User: What surface does this nanobody cover on its target, a heavy-metal-associated domain-containing protein from Negativicutes?

Target: MSFIGNFQIPTNTLDLFIRSVDISSYLPGRVRLYSNNLIGNADLEAQIQSQLGSFAEIDSVQTNVTSGSILILYTPERLRQNADLRKVEEYIMTHARRK

Starting nanobody: QWQLVESGGGLVQAGGSLRLSCTASGFTLSSYDMGWYRQTAGNEREWVAFIDDDGDPVYADSVEGRFTISRDNAKNTVYLQMNSLKPEDTAVYYCAAEGEDGEGGDPIEYWGQGTPVTVSS

Here is the predicted structure of the unmutated complex.
């Protein structure tokens, strides 16, 4: 699966996803997201796991369909070498409820 | 009263090893996901290692192969074995426990006070 290599595209899948969820907390290497739509939704869970897990720069994606939680663990230095992912991280940093 | 207490930090030469411990009091670690984080002066705290309540670990790329996280639920303790230490591993190391709730995916619930690690070249 090809990752988005040109962030000039305003509707790329990852960017749209991140804008569609609540960003609960951020630390370098650890992001927690919340989606009310994930609650009780195993099909969406599988889709999230598949799409986020396809990024080589992400070390772990853990989902919880009871709480709606999505925990993303990554290595900041590695992720930041990908300009598109670095911009997503910058968006997360500025929009997280807790830091 | 609930707390996490880290120990085992100190001064070590490059190439050396340290074992950090994190012991909980006032609550039982067995149902918590646990993590180690580190902070250098002037920088944000960053994730280093994670272990879920089933004991499955995940590491930041910068420490994978050198650090090992483990848990001993009978001792209410999480460990970070740090081998082949480098000067860039110098930081204050914090352990943290994350509880799940039914809403919002709340952040880390408990932080320790931190234990300093200095790796000299």
């Amino acid at each position: 699966m090809s990752f988005i290599g040109n962030f000039q595209i305003p509707t790329n899948t990852l960017d749209l996803f991140i804008r569609s969820v609540d960003i609960s907390s951020y630390l370098p290497g650890r992001v927690r997201l919340y989606s009310n739509n994930l609650i009780g939704n195993a099909d969406l869970e599988a889709q999230i796991q598949s799409q986020l897990g396809s990024f080589a720069e992400i070390d772990s994606v853990q989902t919880n369909v009871t709480s709606g939680s999505i925990l993303i663990l990554y290595t900041p230095e590695r992720l930041r070498q990908n300009a598109d992912l670095r911009k997503v991280e910058e968006y997360i940093m500025t929009h997280a409820r807790r830091k | 009263q609930w707390q996490l207490v880290e120990s085992g930090g100190g001064l070590v030469q490059a190439g050396g090893s340290l074992r950090l411990s994190c012991t909980a009091s006032g609550f039982t670690l067995s149902s918590y996901d646990m993590g180690w984080y580190r902070q250098t002066a002037g920088n944000e705290r960053e994730w280093v290692a994670f272990i879920d309540d089933d004991g499955d670990p995940v590491y930041a790329d910068s420490v994978e192969g050198r650090f090992t996280i483990s848990r001993d639920n009978a001792k209410n303790t999480v460990y970070l074995q740090m081998n082949s230490l480098k000067p860039e591993d110098t930081a204050v190391y914090y352990c943290a426990a994350e509880g799940e709730d039914g809403e919002g995916g709340d952040p880390i619930e408990y932080w320790g006070q931190g234990t300093p690690v200095t790796v000299s070249s």

Model: It covers a set of strands and their adjoining loops, including the target's basic R30 and R32 and nonpolar L27, P28, L71 and L73. All structures and binding changes here are computed, not measured. Numbering runs sequentially along each chain, without an antibody scheme.

In the binder's framework, Y37, E44, E46, W47 and W111 gather around target L27 to R30, and D61 meets target T75. In CDR2, F50 rests against target Q62, L71 and L73. In CDR3, E98 forms salt bridges with both arginines, and I108 lies against target R30.

User: Binder D106, in CDR3, has a backbone hydrogen bond to target R32. Might the D106S variant be expected to bind more poorly?

Model: Yes, poorer binding is expected. The variant has no reliable pose, though losing a negative charge near a basic surface may contribute. The starting design remains the template, the best design so far, on which each new variant is built.

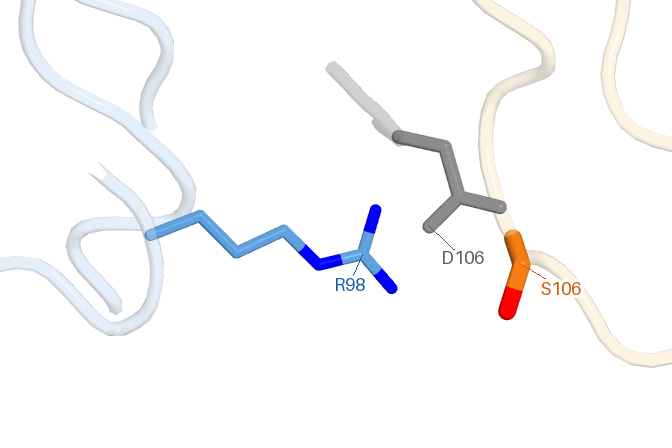
D106S laid onto the earlier pose near target R98, with the old side chain gray, the new one orange and target residues blue. Dashes in these pictures mark polar contacts in a single prediction; the text goes by what most predictions agree on, which may be fewer bonds.

User: Binder P107 rests against target R98. Does the P107E variant bind less or more avidly than the template?

Model: More avidly, by prediction, so it becomes the template. E107 hydrogen-bonds to target S25 and lies along target R32, forming a salt bridge. These polar contacts probably outweigh the loss of binder G104's backbone hydrogen bond to target S24.

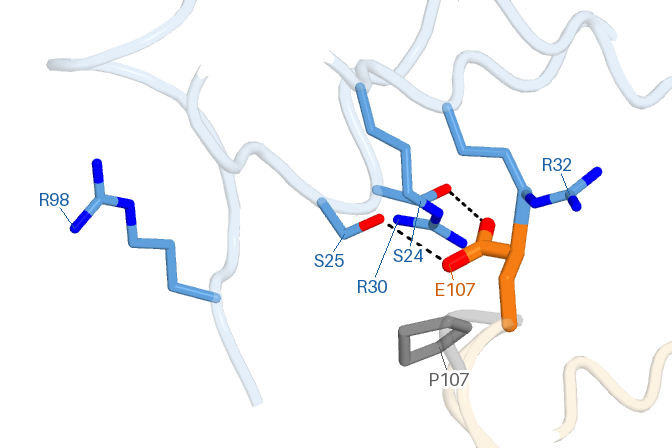
P107E with target S24, S25, R30, R32 and R98.

User: Binder Y32, in CDR1, has no steady contact, while E107 holds target S25 and R32. Do Y32F and E107D together improve recognition?

Model: Yes, predicted recognition improves, and both mutations are carried forward. F32 makes no steady contact either. D107 keeps the bond to target S25 and pairs with R30 instead of R32. The shorter acid may fit better here, but this variant cannot separate the two mutations.

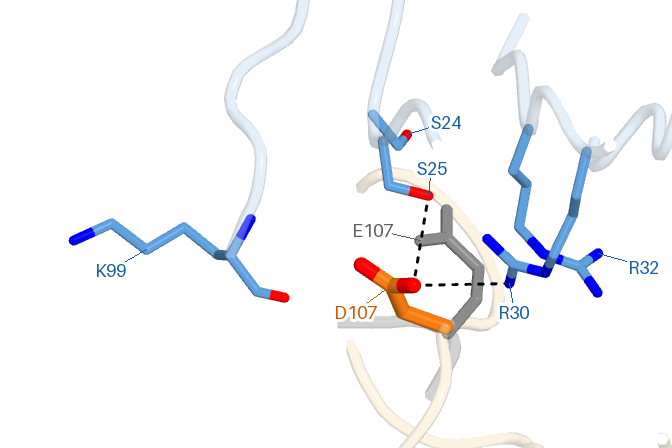
E107D with target S24, S25, R30, R32 and K99.

User: Binder F50 covers target Q62, L71 and L73, E103 grazes target Y34, D106 bonds to target R32, and D107 holds target S25 and R30. True or false: combining F50N, E103Y, D106W and D107Q strengthens binding.

Model: False; predicted binding gets far weaker, and no dependable pose emerges. Removing an aromatic ring from the leucines and three acids from CDR3 could both hurt.

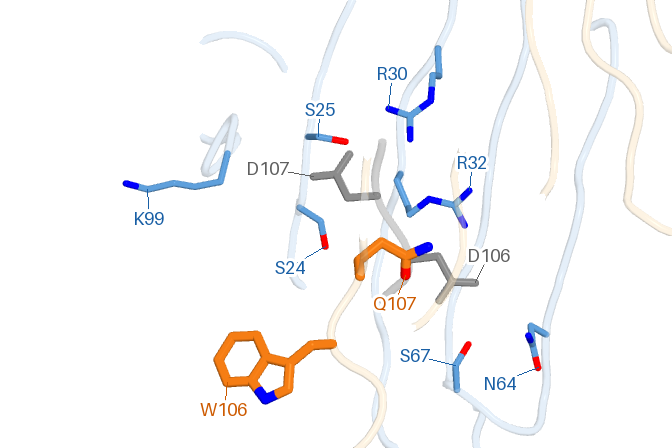
D107Q and D106W laid onto the earlier pose, with target S24, S25, R30, R32, N64, S67 and K99.

User: Binder G104 only brushes target S24 and Y34, and D107 bonds to target S25 and R30. How would G104F with D107W change engagement?

Model: The pair is predicted to weaken it greatly. The binder cannot be placed with confidence, but two large rings might crowd the loop, and tryptophan cannot replace the salt bridge.

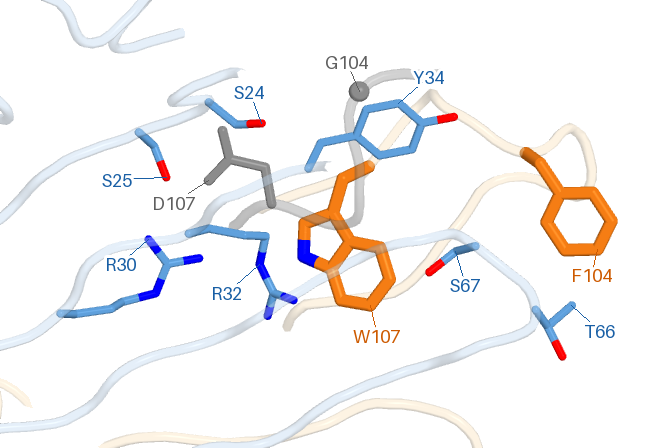
D107W and G104F laid onto the earlier pose, with target S24, S25, R30, R32, Y34, T66 and S67.

User: Binder E98 pairs with target R30 and R32, and I108 leans on that same R30. Do E98W and I108W disrupt association?

Model: Yes, modelled association is severely disrupted, leaving no trustworthy pose. Lost charge pairing and extra bulk around the arginines are both plausible causes.

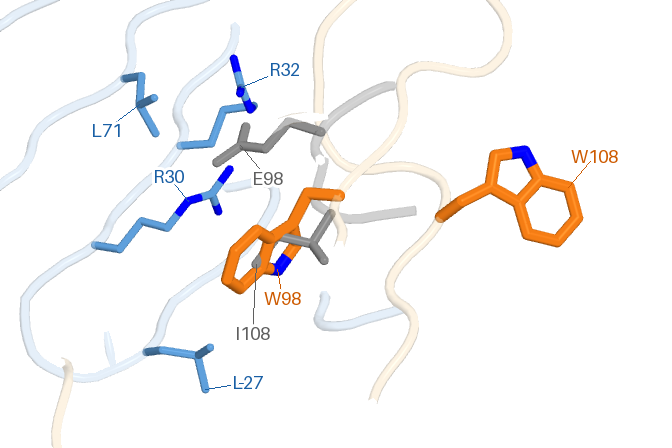
E98W and I108W with target L27, R30, R32 and L71.

User: Binder D107 still holds target S25 and R30. Might D107E, restoring glutamate while keeping binder F32, bind more poorly?

Model: Yes, far poorer binding is expected. E107 pairs with target R32 and the pose shifts. Binder E100 and E109 gain contacts with target S67 and R30 respectively, but binder I108 leaves R30 and binder D61 approaches the like-charged target D59. This single mutation shows a preference for aspartate in this template, perhaps because the extra methylene changes how the loop sits.

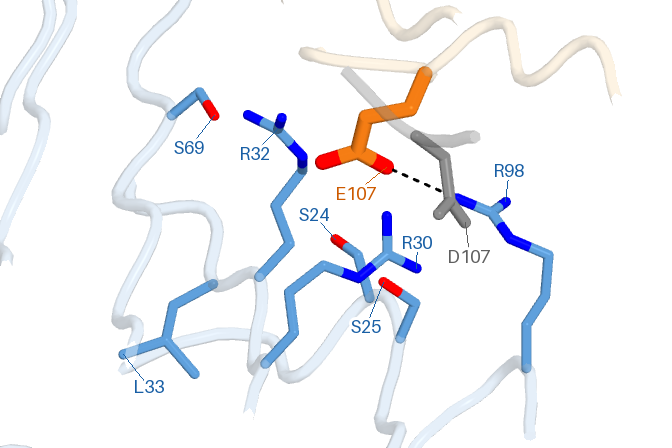
D107E with target S24, S25, R30, R32, L33, S69 and R98.

User: Binder G104 hardly reaches target S24 and Y34. Does the G104S variant bind less or more avidly?

Model: Much less avidly, by prediction. S104 has no steady contact, and in the shifted pose binder D107 loses target S25 and R30, binder I108 also loses R30, and binder D61 nears target D59. Glycine probably permits a loop shape that serine disfavors.

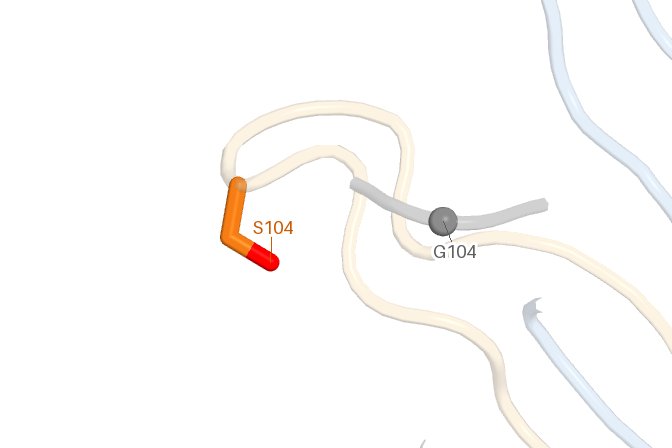
G104S, with the old binder laid onto the new pose.

User: Binder Y59, in CDR2, skims target D59, and binder I108 contacts target R30. Do Y59D and I108Q confer improved recognition?

Model: No, computed recognition worsens sharply, with no reliable pose. The new acid may repel target D59, and glutamine may pack less well than isoleucine against the arginine.

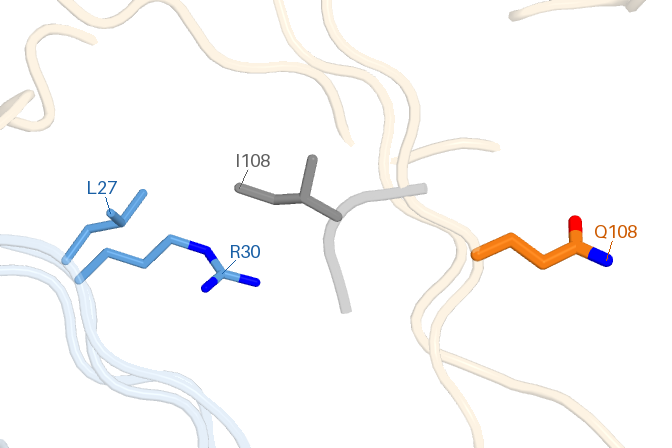
I108Q laid onto the earlier pose, with target L27 and R30.

User: Binder D106 has its backbone hydrogen bond to target R32. True or false: D106G strengthens binding.

Model: False; predicted binding is essentially unchanged, and the template keeps D106. G106 makes backbone hydrogen bonds to target R30 and R32, and binder G105 adds one to target Y34, but binder D107 loses its salt bridge to target R30. These changes may cancel. Since glycine also removes the acid, charge alone does not explain the serine result.

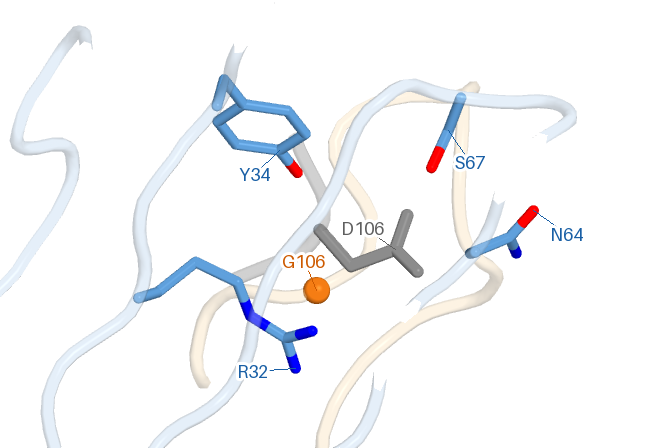
D106G with target R32, Y34, N64 and S67.

User: Binder F50 sits on target Q62, L71 and L73, while binder D106, D107 and I108 together hold target S25, R30 and R32. How would F50V, D106L, D107Y and I108R change engagement?

Model: They are expected to weaken it greatly. No convincing pose emerges, but removing two acids and adding arginine probably suits the basic patch poorly, and valine offers the leucines less surface.

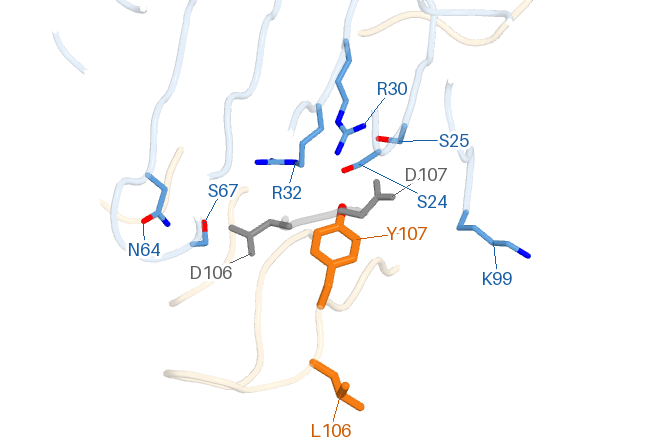
D107Y and D106L laid onto the earlier pose, with target S24, S25, R30, R32, N64, S67 and K99.

User: Binder E103 and G104 both graze target Y34, and the glycine also brushes target S24. Do E103S and G104S disrupt association?

Model: Yes, severe disruption is predicted. Neither serine makes steady contact, and the pose moves. Binder D107 trades target S25 and R30 for S24, and binder I108 loses target R30, although binder E109 pairs with it. This resembles G104S alone, so losing the glycine may be enough.

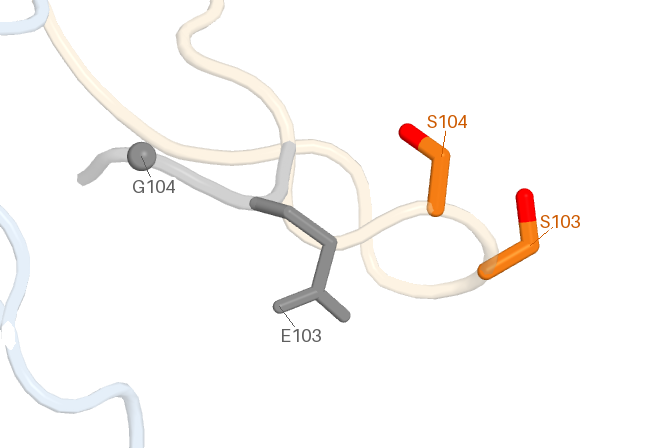
G104S and E103S, with the old binder laid onto the new pose.

User: Binder D53, in CDR2, has no steady partner on the target. Might the D53L variant bind more poorly?

Model: No; predicted binding is similar, and the template stays. Leucine finds no partner either, which probably explains why such different chemistry matters so little.

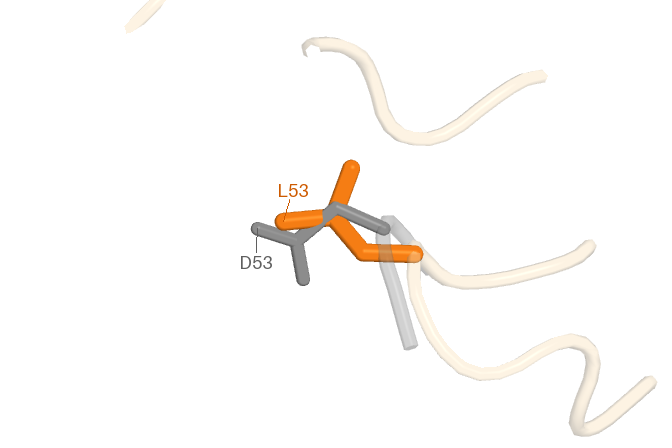
D53L in the binder.

User: Binder F50 contacts target Q62, L71 and L73, and D107 bonds to target S25 and R30. Does the variant with F50W and D107E bind less or more avidly?

Model: Far less avidly in the prediction, with no dependable pose. D107E alone is already very damaging, so this says little about whether tryptophan fits at position 50.

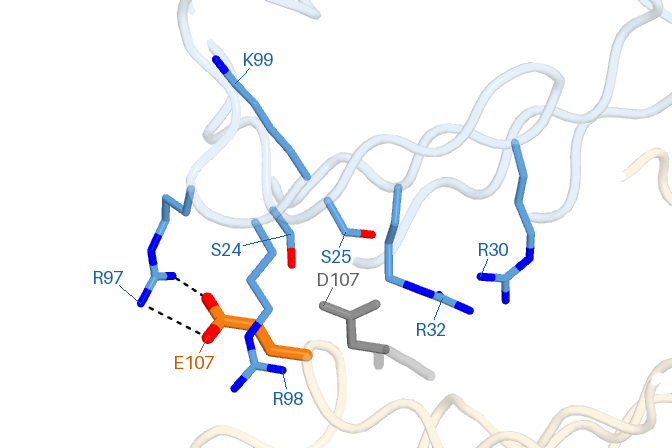
D107E with target S24, S25, R30, R32, R97, R98 and K99.

User: Binder G104 lightly touches target S24 and Y34, and I108 rests on target R30. Do G104H and I108E improve recognition?

Model: No, predicted recognition is much worse. The pose shifts, H104 only grazes target Y34, E108 has no steady contact, and binder D107 loses its salt bridge to target R30. Lost flexibility or lost packing could be responsible. An acid placed near an arginine does not necessarily pair with it.

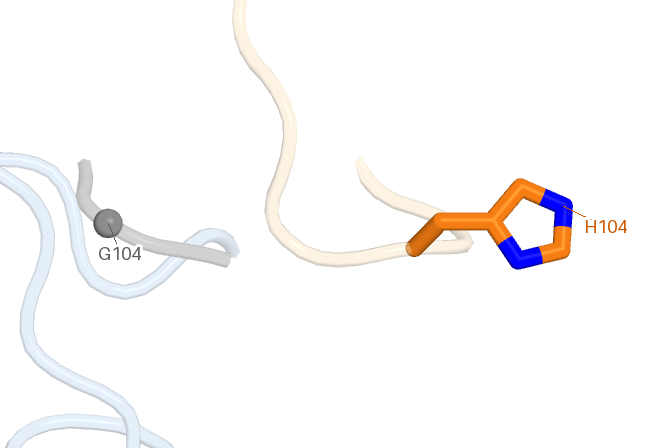
G104H, with the old binder laid onto the new pose.

User: Binder V58, in CDR2, lies against target D59, S60 and L73, and D107 holds target S25 and R30. True or false: V58A with D107N strengthens binding.

Model: False; computed binding gets far weaker, and the pose is uncertain. Alanine offers less packing, while asparagine keeps aspartate's size without its charge, so either could contribute.

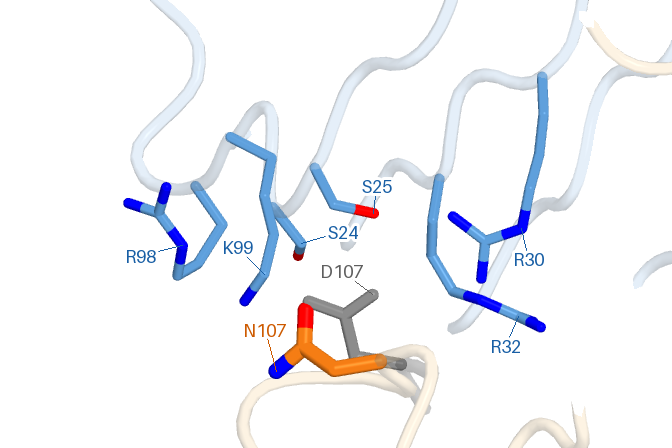
D107N with target S24, S25, R30, R32, R98 and K99.

User: Binder E98 bridges target R30 and R32. How would E98H alone change engagement?

Model: It greatly weakens predicted engagement, leaving no reliable pose. A mostly neutral histidine is unlikely to replace a carboxylate between two arginines, which suggests that E98 is an anchor.

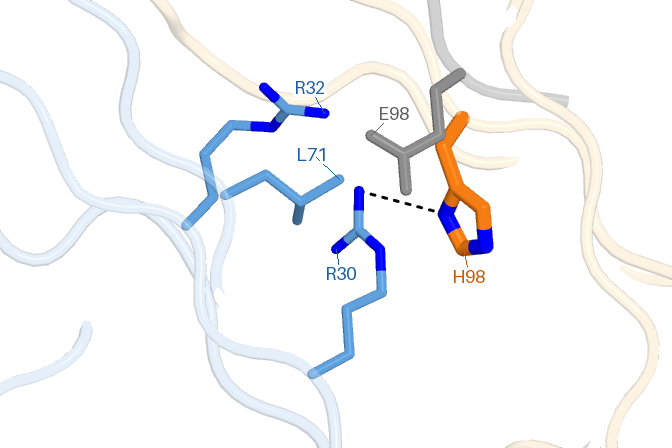
E98H with target R30, R32 and L71.

User: Binder D53 lacks a steady contact, whereas D107 bonds to target S25 and R30. Do D53S and D107I disrupt association?

Model: Yes, modelled association suffers badly. S53 has no steady partner, and I107 lies against target R32 in a shifted pose. Binder I108 loses target R30, and binder W47 loses target D59. Because position 53 tolerates leucine, D107I is the likelier cause, though it is not tested alone.

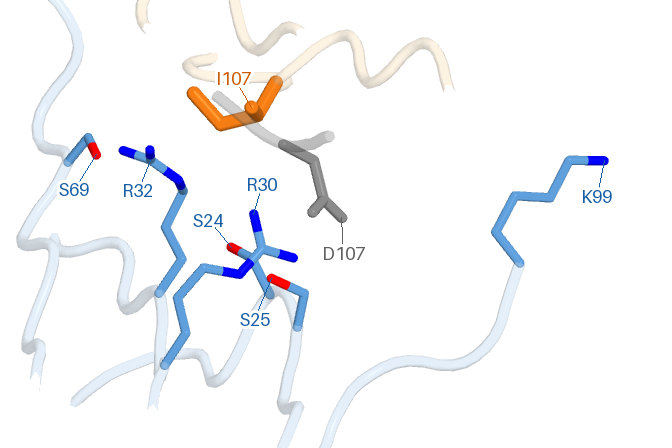
D107I with target S24, S25, R30, R32, S69 and K99.

User: Binder F32, G102 and G105 make no steady contacts, and D106 has its backbone bond to target R32. Might a variant with F32Y, G102S, G105R and D106G bind more poorly?

Model: No; it is expected to bind better and becomes the template. R105 forms a salt bridge with target D22 and rests against target Y34, despite lying near the like-charged target R97. G106 keeps the backbone bond, while Y32 and S102 make no steady contact. The arginine's reach is a plausible source of the gain, but no variant isolates it.

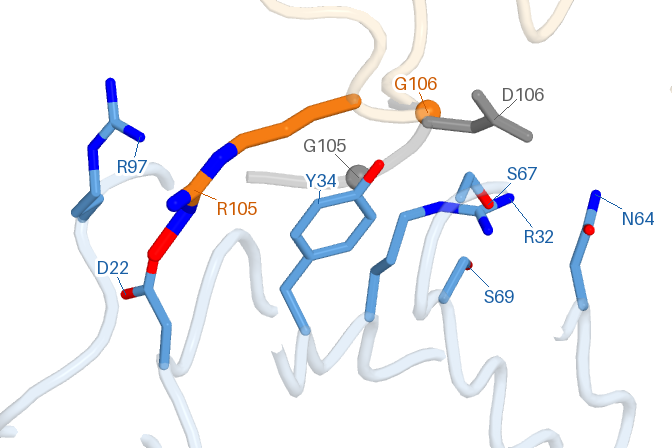
D106G and G105R with target D22, R32, Y34, N64, S67, S69 and R97.

User: Which design is best overall?

Model: It is that latest template: QWQLVESGGGLVQAGGSLRLSCTASGFTLSSYDMGWYRQTAGNEREWVAFIDDDGDPVYADSVEGRFTISRDNAKNTVYLQMNSLKPEDTAVYYCAAEGEDSEGRGDIEYWGQGTPVTVSS

It differs from the start by G102S, G105R, D106G and P107D, and is predicted to bind far better, with a confidently modelled interface. Binder D107 now forms its salt bridge with target R98, and binder D61 forms one with target R78.

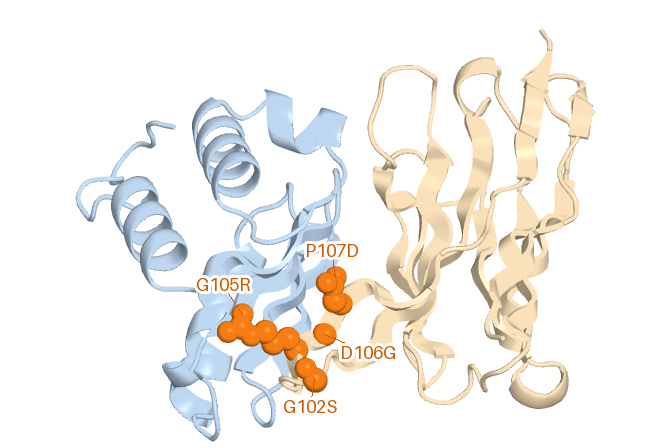
The final complex, with the target pale blue, the binder pale orange and side chains that differ from the start as orange spheres.

User: What does this target want from a binder?

Model: The predictions favor precisely placed acids facing its arginines: glutamate at binder position 98 and aspartate at 107. They also favor keeping I108 against target R30 and glycine at binder position 104, probably for loop shape. Binder position 106 bonds through the backbone and accepts aspartate or glycine, while serine fares worse. Arginine at binder position 105, reaching target D22 and Y34, belongs to the best combination.

Binder Y37, W47, F50, V58 and W111 supply aromatic and nonpolar packing around target L27, P28, L71 and L73, although none is mutated alone. The predictions argue against replacing the acid at 98, lengthening or neutralizing D107, or adding a side chain at 104, and every combination that replaces F50, V58 or I108 fares far worse.